Student: How does a binder grip a helical surface where alanines and larger hydrophobic side chains lie among acidic and polar ones? My target is a four-helix bundle protein from Bacteroidota, and the binder is a 70-residue minibinder.

Target sequence: MKQVFDLEERMANYSALVLSFCDSIQKTYAGSTIANQLTRSGISVALNYAEAQSAESRKDFVHKMKISLKESRESYMCLRIISKSSLQKSDEMLLNLLKETNELISILVKSIETAKRNLENGNK

Starting binder: SEEERKRKRKKFRNKISFYSEIADLLRKKLKKGGHSPSTAAQLRKLLNRAQRLRAEVIEKRRKFEEEEKK

Computed backbone of the complex, before any changes:
Amino acid sequence: MKQVFDLEERMANYSALVLSFCDSIQKTYAGSTIANQLTRSGISVALNYAEAQSAESRKDFVHKMKISLKESRESYMCLRIISKSSLQKSDEMLLNLLKETNELISILVKSIETAKRNLENGNK
Amino acid sequence: SEEERKRKRKKFRNKISFYSEIADLLRKKLKKGGHSPSTAAQLRKLLNRAQRLRAEVIEKRRKFEEEEKK
């Protein structure tokens, strides 16, 4: 059985990984700047996703899921910038986050497309 | 039905637990220290948002429980 709470748990684990990874970034001006941005965007993925699950309408759900997707893409870009620089201490955490962020983006895109189809077919 | 009500109570619990977990992660990071003022402010904003969302679910649960008494 595919469990909905698995994705909520997955989002919480993602948030923990983001925070741990940001601790490993060099404390230069550039490192602190990108770590602060990644912290904001990475945690916002989880918060917007959770808020979408409490949405009062299909339109509201799509809106909040789109925000989560936007934050996921921002997080992915931050991770790519870090990957192309010398701002990190751990390649394993970076690789795990790149992979997980990309998977979360795919999930969010599919969820949004399904919800938009339902709106076009007259569902609320 | 009784099963639908049990399922909804479980959903409230899971949401409250989720926001509590996010808040705990943020509190731990704030407690570790070593943050610039702007980083600490950002972490506090995220913590405040998680706490507000948690409080909103608690209030929805309270309203749901009031409806059950009718």
């Amino acid at each position: 059985m595919k469990q909905v709470f698995d994705l909520e748990e997955r989002m919480a684990n993602y948030s923990a990984l983001v925070l741990s990874f940001c601790d490993s970034i060099q404390k230069t001006y550039a490192g602190s700047t990108i770590a602060n941005q990644l912290t904001r965007s990475g945690i916002s993925v989880a918060l917007n996703y959770a808020e979408a699950q409490s949405a009062e309408s299909r339109k509201d759900f799509v809106h909040k899921m789109k925000i989560s997707l936007k934050e996921s893409r921002e997080s992915y870009m931050c991770l790519r910038i870090i990957s192309k620089s010398s701002l990190q201490k751990s390649d394993e955490m970076l690789l795990n986050l790149l992979k997980e962020t990309n998977e979360l983006i795919s999930i969010l895109v599919k969820s949004i497309e399904t919800a938009k189809r339902n709106l076009e077919n007259g569902n609320k | 039905s009784e099963e639908e009500r049990k399922r909804k109570r479980k959903k409230f619990r899971n949401k409250i637990s989720f926001y509590s977990e996010i808040a705990d992660l943020l509190r731990k990071k704030l407690k570790k220290g070593g943050h610039s003022p702007s980083t600490a402010a950002q972490l506090r904003k995220l913590l405040n948002r998680a706490q507000r969302l948690r409080a909103e679910v608690i209030e929805k649960r309270r309203k749901f429980e009031e409806e059950e008494k009718k």

Tutor: It has to cover the greasy patches while giving nearby polar groups suitable partners. Every structure and change in binding here is a computational prediction, unconfirmed by measurement.

On the binder's first helix, Phe18 lies against target Glu8, Met11, Ala12, Ala46 and Ala50. On its second, Arg49 rests on target Leu47, hydrogen-bonds to Asn48 and forms a salt bridge with Glu51. This sequence starts as the working design, the one each variant is made from and compared with.

Student: Is binding preserved, improved, or reduced following F18Y/Q42E/L43F?

Tutor: Preserved, in the prediction. Tyr18 keeps only target Ala12 from the phenylalanine's contacts, and Glu42 just grazes target Arg40, where glutamine lay against Asn36 and Arg40. Phe43 gains packing on target Asn36 and Thr39, which may offset those losses. The edits are not kept.

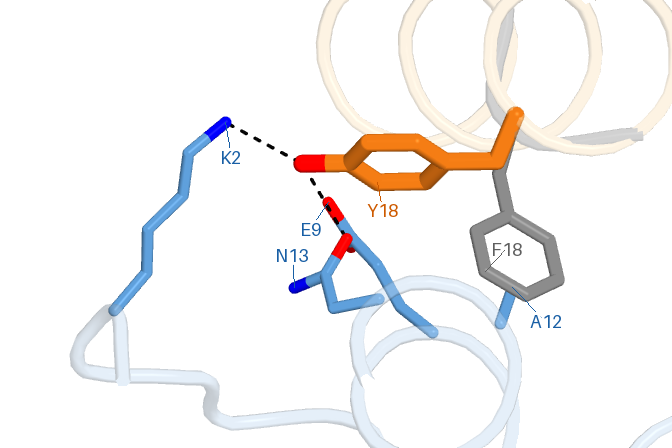
F18Y near target Lys2, Glu9, Ala12 and Asn13, with the old binder laid onto the new pose, the old side chain gray, the new one orange and target residues blue. Each close-up shows one of several predicted models, with close polar atoms joined by dashes; a bond that most other predictions lack is treated as absent in the text.

Student: If we make G34K, do we lose affinity?

Tutor: No, predicted affinity is kept. Neither glycine nor lysine makes lasting contact with the target from this binder loop, and the working design retains Gly34.

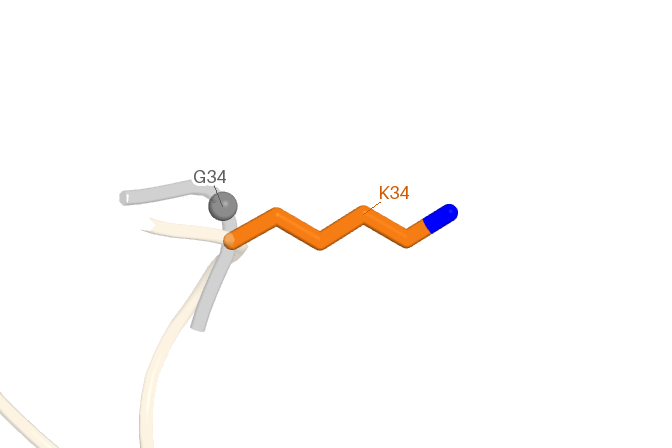
G34K, with no target residue close enough to draw.

Student: What is the impact of I22L/R49A/L53V on binding strength?

Tutor: Predicted binding strength decreases. Binder Ile22 only brushes the target, but Arg49 and Leu53 both engage target Glu51, and alanine cannot supply arginine's salt bridge or hydrogen bond. That explanation is an inference, since the variant has no reliable pose.

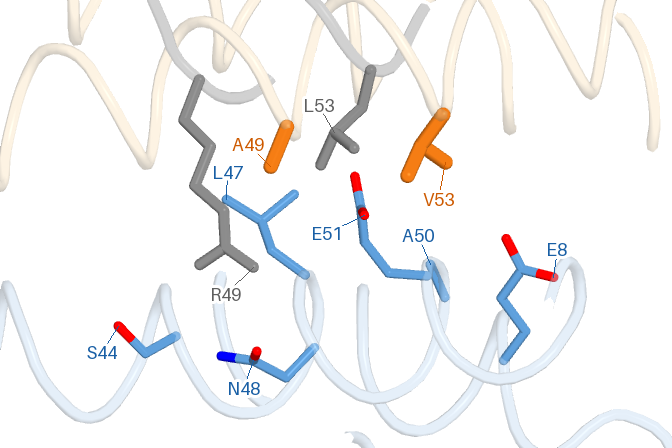
R49A/L53V near target Glu8, Ser44, Leu47, Asn48, Ala50 and Glu51.

Student: Does Y19L/K29S/T39V preserve, improve, or reduce binding?

Tutor: It reduces predicted binding. Binder Tyr19 ordinarily covers target Leu47 and Ala50, Lys29 pairs with target Asp23, and binder Thr39 hardly makes contact. Losing the ring or the salt bridge could matter, but the new contacts are uncertain.

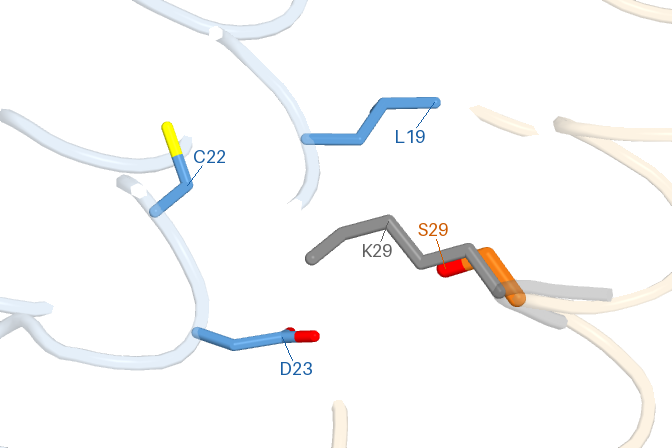
K29S near target Leu19, Cys22 and Asp23, with the variant laid onto the earlier pose.

Student: Do we lose affinity with F18H/R49L/L53Y?

Tutor: Yes, computed affinity falls, and the binder cannot be placed with confidence. Histidine may be too polar for the largely hydrophobic patch under binder Phe18, while leucine lacks the groups through which Arg49 bonds to target Asn48 and Glu51.

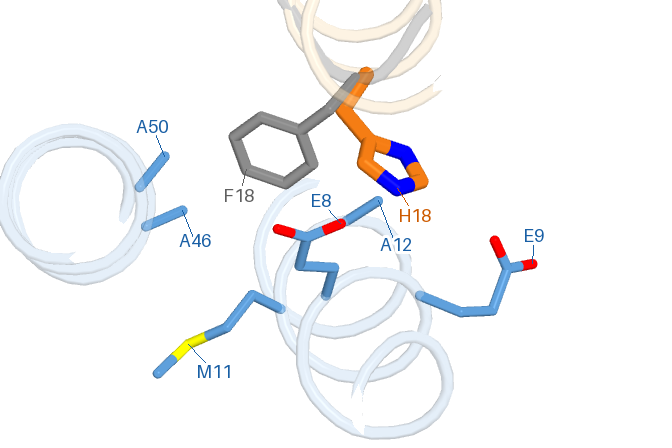
F18H on the earlier pose, near target Glu8, Glu9, Met11, Ala12, Ala46 and Ala50.

Student: How does I22F/L25N/K29I affect binding strength?

Tutor: It is predicted to decrease. Binder Leu25 sits against target Ala16 and Leu19, whose side chains offer asparagine no hydrogen bonds, and Ile29 cannot pair with target Asp23. Without a dependable pose, these remain possible causes, as does crowding by binder Phe22.

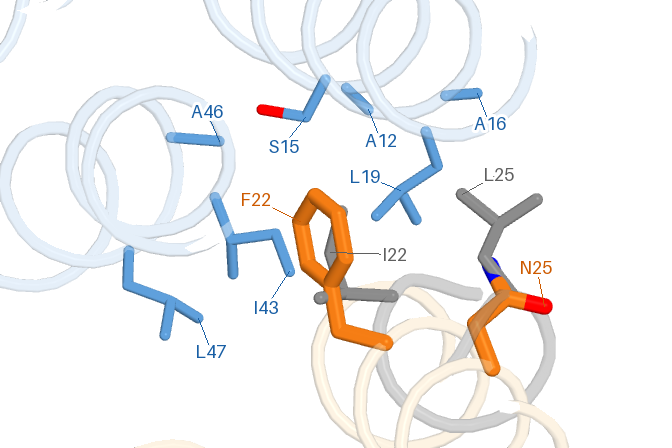
I22F/L25N near target Ala12, Ser15, Ala16, Leu19, Ile43, Ala46 and Leu47.

Student: Is binding preserved, improved, or reduced after L25M/L46T/R49V?

Tutor: Reduced, by prediction, with no clear docking arrangement. Binder Leu46 covers target Thr39 and Ile43, and threonine is shorter and more polar. Valine also removes Arg49's polar bonds, so the second helix plausibly loosens.

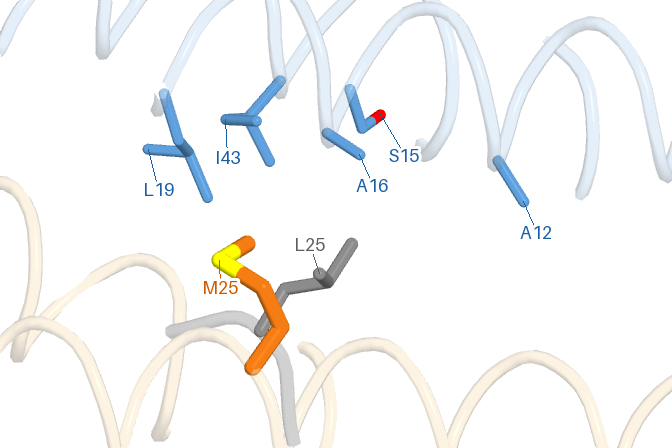
L25M on the earlier pose, near target Ala12, Ser15, Ala16, Leu19 and Ile43.

Student: If we make Y19W/S38Q/A50E, do we lose affinity?

Tutor: Yes, modelled affinity falls. Binder Tyr19 and Ala50 both lie near target Leu47, where a bigger ring or a new charge may fit poorly. The pose is unresolved, so contacts cannot settle the cause.

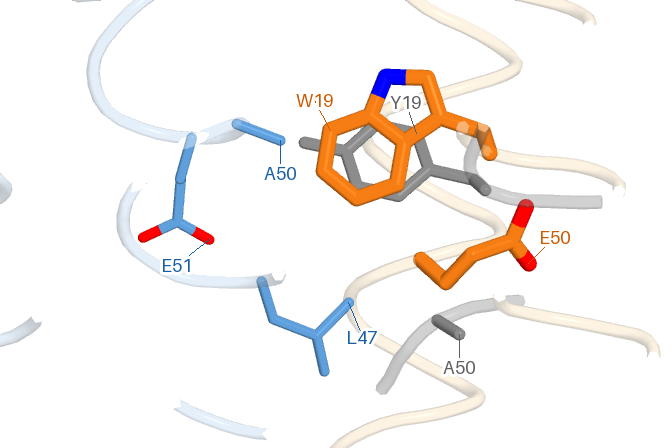
Y19W/A50E near target Leu47, Ala50 and Glu51.

Student: What does L25I/L43S/R49N do to binding strength?

Tutor: Computed binding strength decreases, and no trustworthy pose emerges. Asparagine lacks Arg49's reach and charge for target Glu51, while isoleucine reshapes the surface facing target Ala16 and Leu19. Binder Leu43 has little contact to lose. The starting sequence remains the working design.

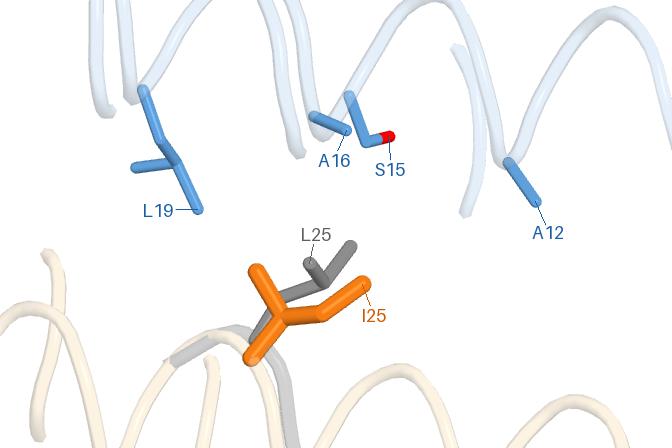
L25I on the earlier pose, near target Ala12, Ser15, Ala16 and Leu19.

Student: Is binding preserved, improved, or reduced following E21R?

Tutor: Improved, and by a large predicted margin. Glu21, on the binder's first helix, holds a negative charge close to target Glu9. Arginine instead lies along target Ala12 and Asn13 and hydrogen-bonds to Asn13. Binder Lys15 also gains a hydrogen bond to the backbone of target Ala50. This edit stands alone and earns the credit, probably by both relieving repulsion and adding contact. The variant becomes the working design.

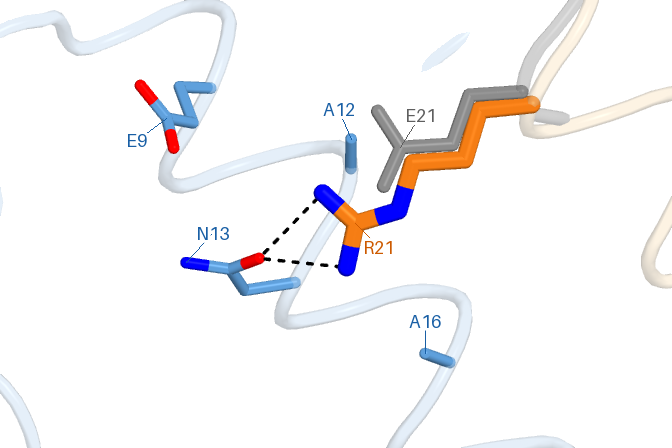
E21R near target Glu9, Ala12, Asn13 and Ala16.

Student: Do we lose affinity with Y19W/T39Y/L43Y?

Tutor: Yes, predicted affinity falls sharply. Trp19 adds target Ala46 to the tyrosine's contacts, and Tyr43 hydrogen-bonds to target Asn36. However, the binder shifts: Phe18 leaves target Glu8 and Ala50, and Lys15 loses its backbone bond. The larger rings seem to win local contacts at the expense of overall fit.

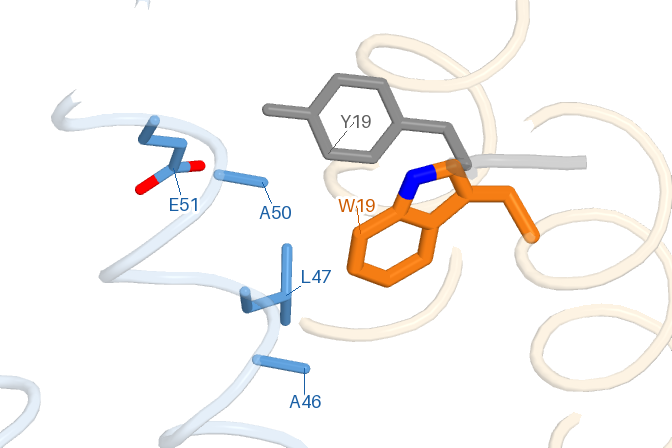
Y19W near target Ala46, Leu47, Ala50 and Glu51.

Student: What is the impact of N14S/L26F/L53G?

Tutor: Predicted binding strength decreases greatly. Phe26 meets target Ile43 as leucine does, but Gly53 gives up target Glu51 and may destabilize the second helix. Binder Ile22 and Leu46 also lose their packing on target Ala12 and Ile43, respectively, and Lys15's backbone bond disappears.

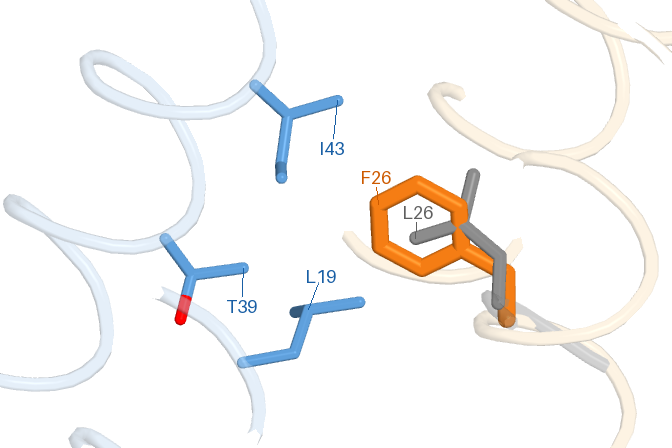
L26F near target Leu19, Thr39 and Ile43.

Student: Does N14R preserve, improve, or reduce binding?

Tutor: It preserves predicted binding. Binder Asn14 has no stable partner, whereas arginine reaches target Phe5, and binder Leu53 picks up target Leu47. Added contacts evidently need not bring a gain, and the edit is not carried forward.

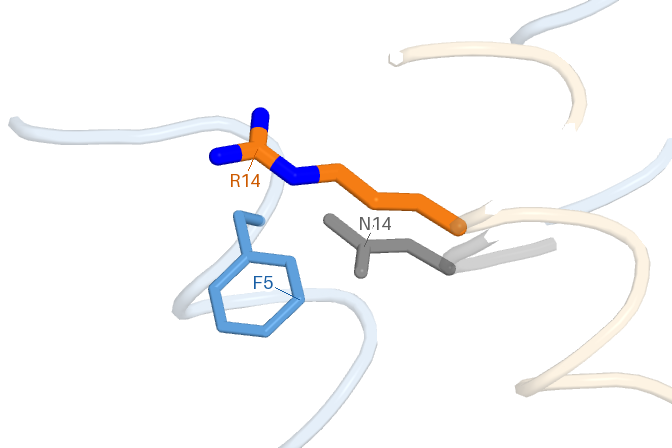
N14R near target Phe5.

Student: If we make L25A/R49V/K60R, do we lose affinity?

Tutor: Yes, computed affinity drops steeply, leaving the pose in doubt. Alanine probably covers less of target Ala16 and Leu19 than Leu25 does, and valine cannot reproduce Arg49's polar bonds. Binder Lys60 only skims target Ser54 beforehand.

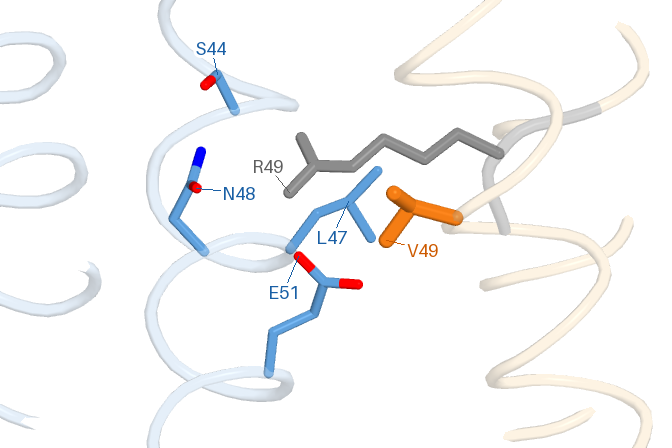
R49V near target Ser44, Leu47, Asn48 and Glu51.

Student: How does R21Y/L26F/L53R affect binding strength?

Tutor: A large decrease is predicted. The edits remove the arginine bonded to target Asn13 and replace the leucines against target Ile43 and Glu51. One might expect Arg53 to pair with that glutamate, but there is no credible pose to support it.

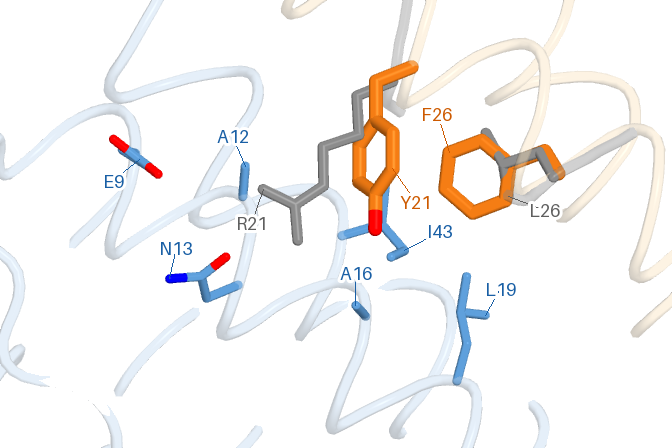
R21Y/L26F on the earlier pose, near target Glu9, Ala12, Asn13, Ala16, Leu19 and Ile43.

Student: Is binding preserved, improved, or reduced after L25W/L43F/L53F?

Tutor: Greatly reduced, in the prediction. Trp25 keeps target Leu19 but trades Ala16 for Thr39, while the phenylalanines add little. Binder Arg21 comes off target Ala12, Phe18 comes off target Glu8, and Lys15 loses its backbone bond, suggesting that the bulk disturbs the first helix's seating.

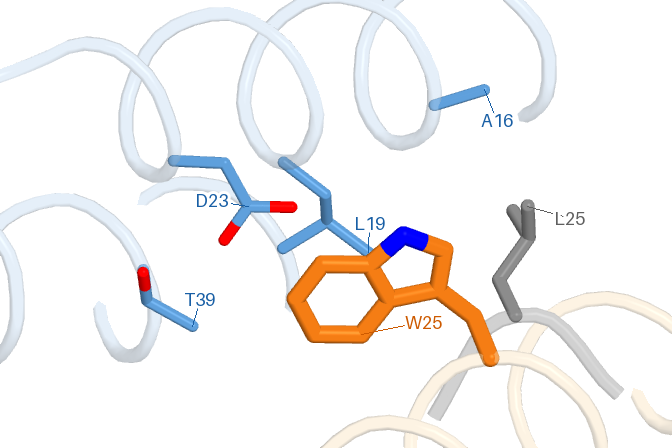
L25W near target Ala16, Leu19, Asp23 and Thr39.

Student: Do we lose affinity with R21M/L25V/L46E?

Tutor: Yes, modelled affinity falls a long way. Met21 meets target Leu19 in place of Ala12 and Asn13, and Glu46 exchanges packing on target Ile43 for a hydrogen bond to Ser44. The binder shifts and Phe18 loses target Glu8 and Ala50, a cost the new contacts apparently cannot repay.

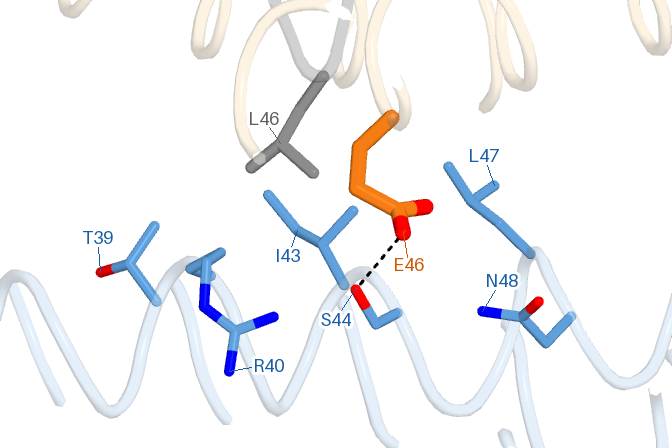
L46E near target Thr39, Arg40, Ile43, Ser44, Leu47 and Asn48.

Student: What does F18M/R49L/K60Y do to binding strength?

Tutor: It decreases markedly in the prediction, and the binder's placement is uncertain. Flexible methionine may fill the patch around target Ala12, Ala46 and Ala50 less well than Phe18, and Leu49 cannot form a salt bridge with target Glu51.

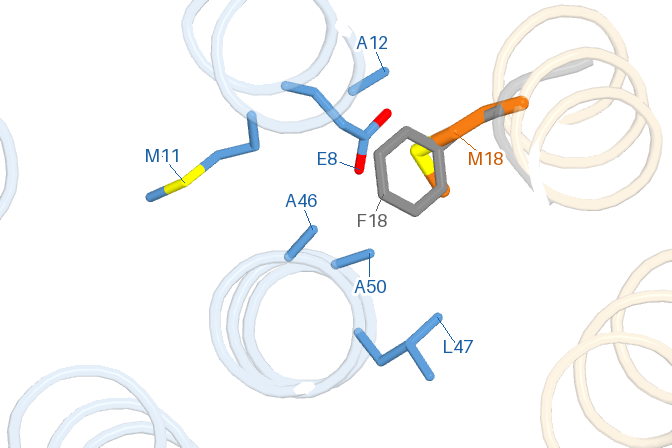
F18M on the earlier pose, near target Glu8, Met11, Ala12, Ala46, Leu47 and Ala50.

Student: Is binding preserved, improved, or reduced following N14K/K15T/K29E?

Tutor: Improved, according to the prediction, although the edited residues' contacts do not explain it. Lys14 only grazes target Glu8. Thr15 loses lysine's salt bridge to target Glu8 and backbone bond to Ala50. Glu29 stays on target Leu19 but swaps a salt bridge with Asp23 for a like charge beside it.

The benefit may arise elsewhere: binder Arg21 gains a salt bridge with target Glu9, Tyr19 bonds to the backbone of target Glu51, and Lys11 meets target Gln53. Against that, Arg21 loses packing on target Asn13, and Leu25 on target Leu19. All three edits enter the working design, with none individually credited.

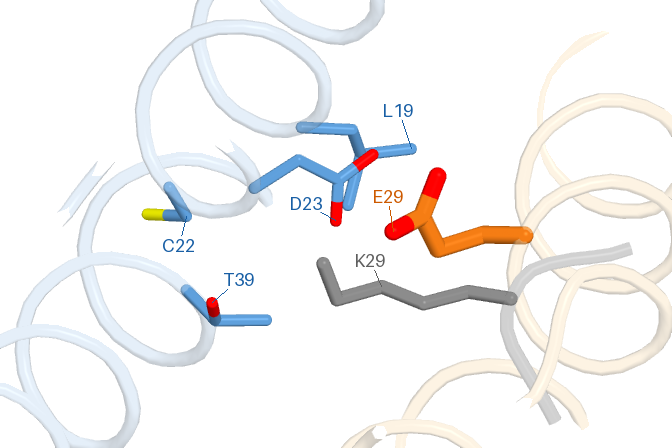
K29E near target Leu19, Cys22, Asp23 and Thr39.

Student: Which design is best overall?

Tutor: The one carrying N14K/K15T/E21R/K29E, which has a confidently modelled interface and is predicted to bind far better than the start.

Final binder: SEEERKRKRKKFRKTISFYSRIADLLRKELKKGGHSPSTAAQLRKLLNRAQRLRAEVIEKRRKFEEEEKK

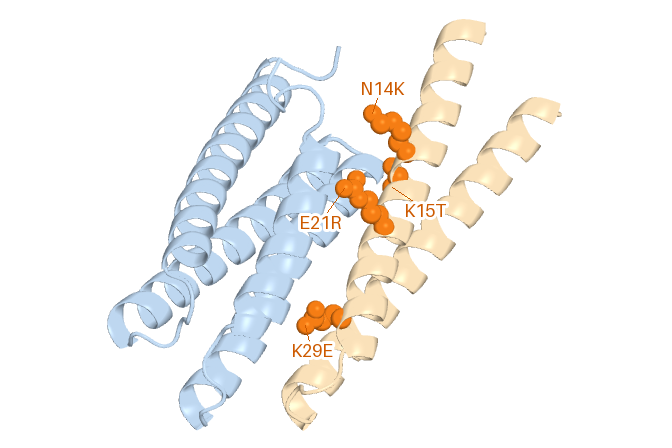
The whole final complex, with the target pale blue, the binder pale orange and side chains that differ from the start as orange spheres.

Student: So what does this target want from a binder?

Tutor: Most clearly, the predictions favor arginine over glutamate at binder position 21, where a long, positive side chain can reach target Glu9 and Asn13. They also favor keeping the hydrophobic center: binder Phe18 on the target's alanine-rich patch, Tyr19 on target Leu47 and Ala50, and leucines at 25, 26, 46 and 53 against target Ala16, Leu19, Ile43 and Leu47, respectively.

Around that center, binder Lys32, Arg49 and Lys60 pair with target Asp23, Glu51 and Glu56. Every variant replacing Arg49 fares worse, though always with other edits present. Not every acid needs its nearby lysines, since the best design gives up those at binder positions 15 and 29.

The predictions disfavor combinations that put tryptophan at binder position 19 or 25, or that shrink the interface leucines or make them polar. Those lessons come from grouped edits and are less certain, but they point toward keeping the hydrophobic fit intact and adjusting the charges around it.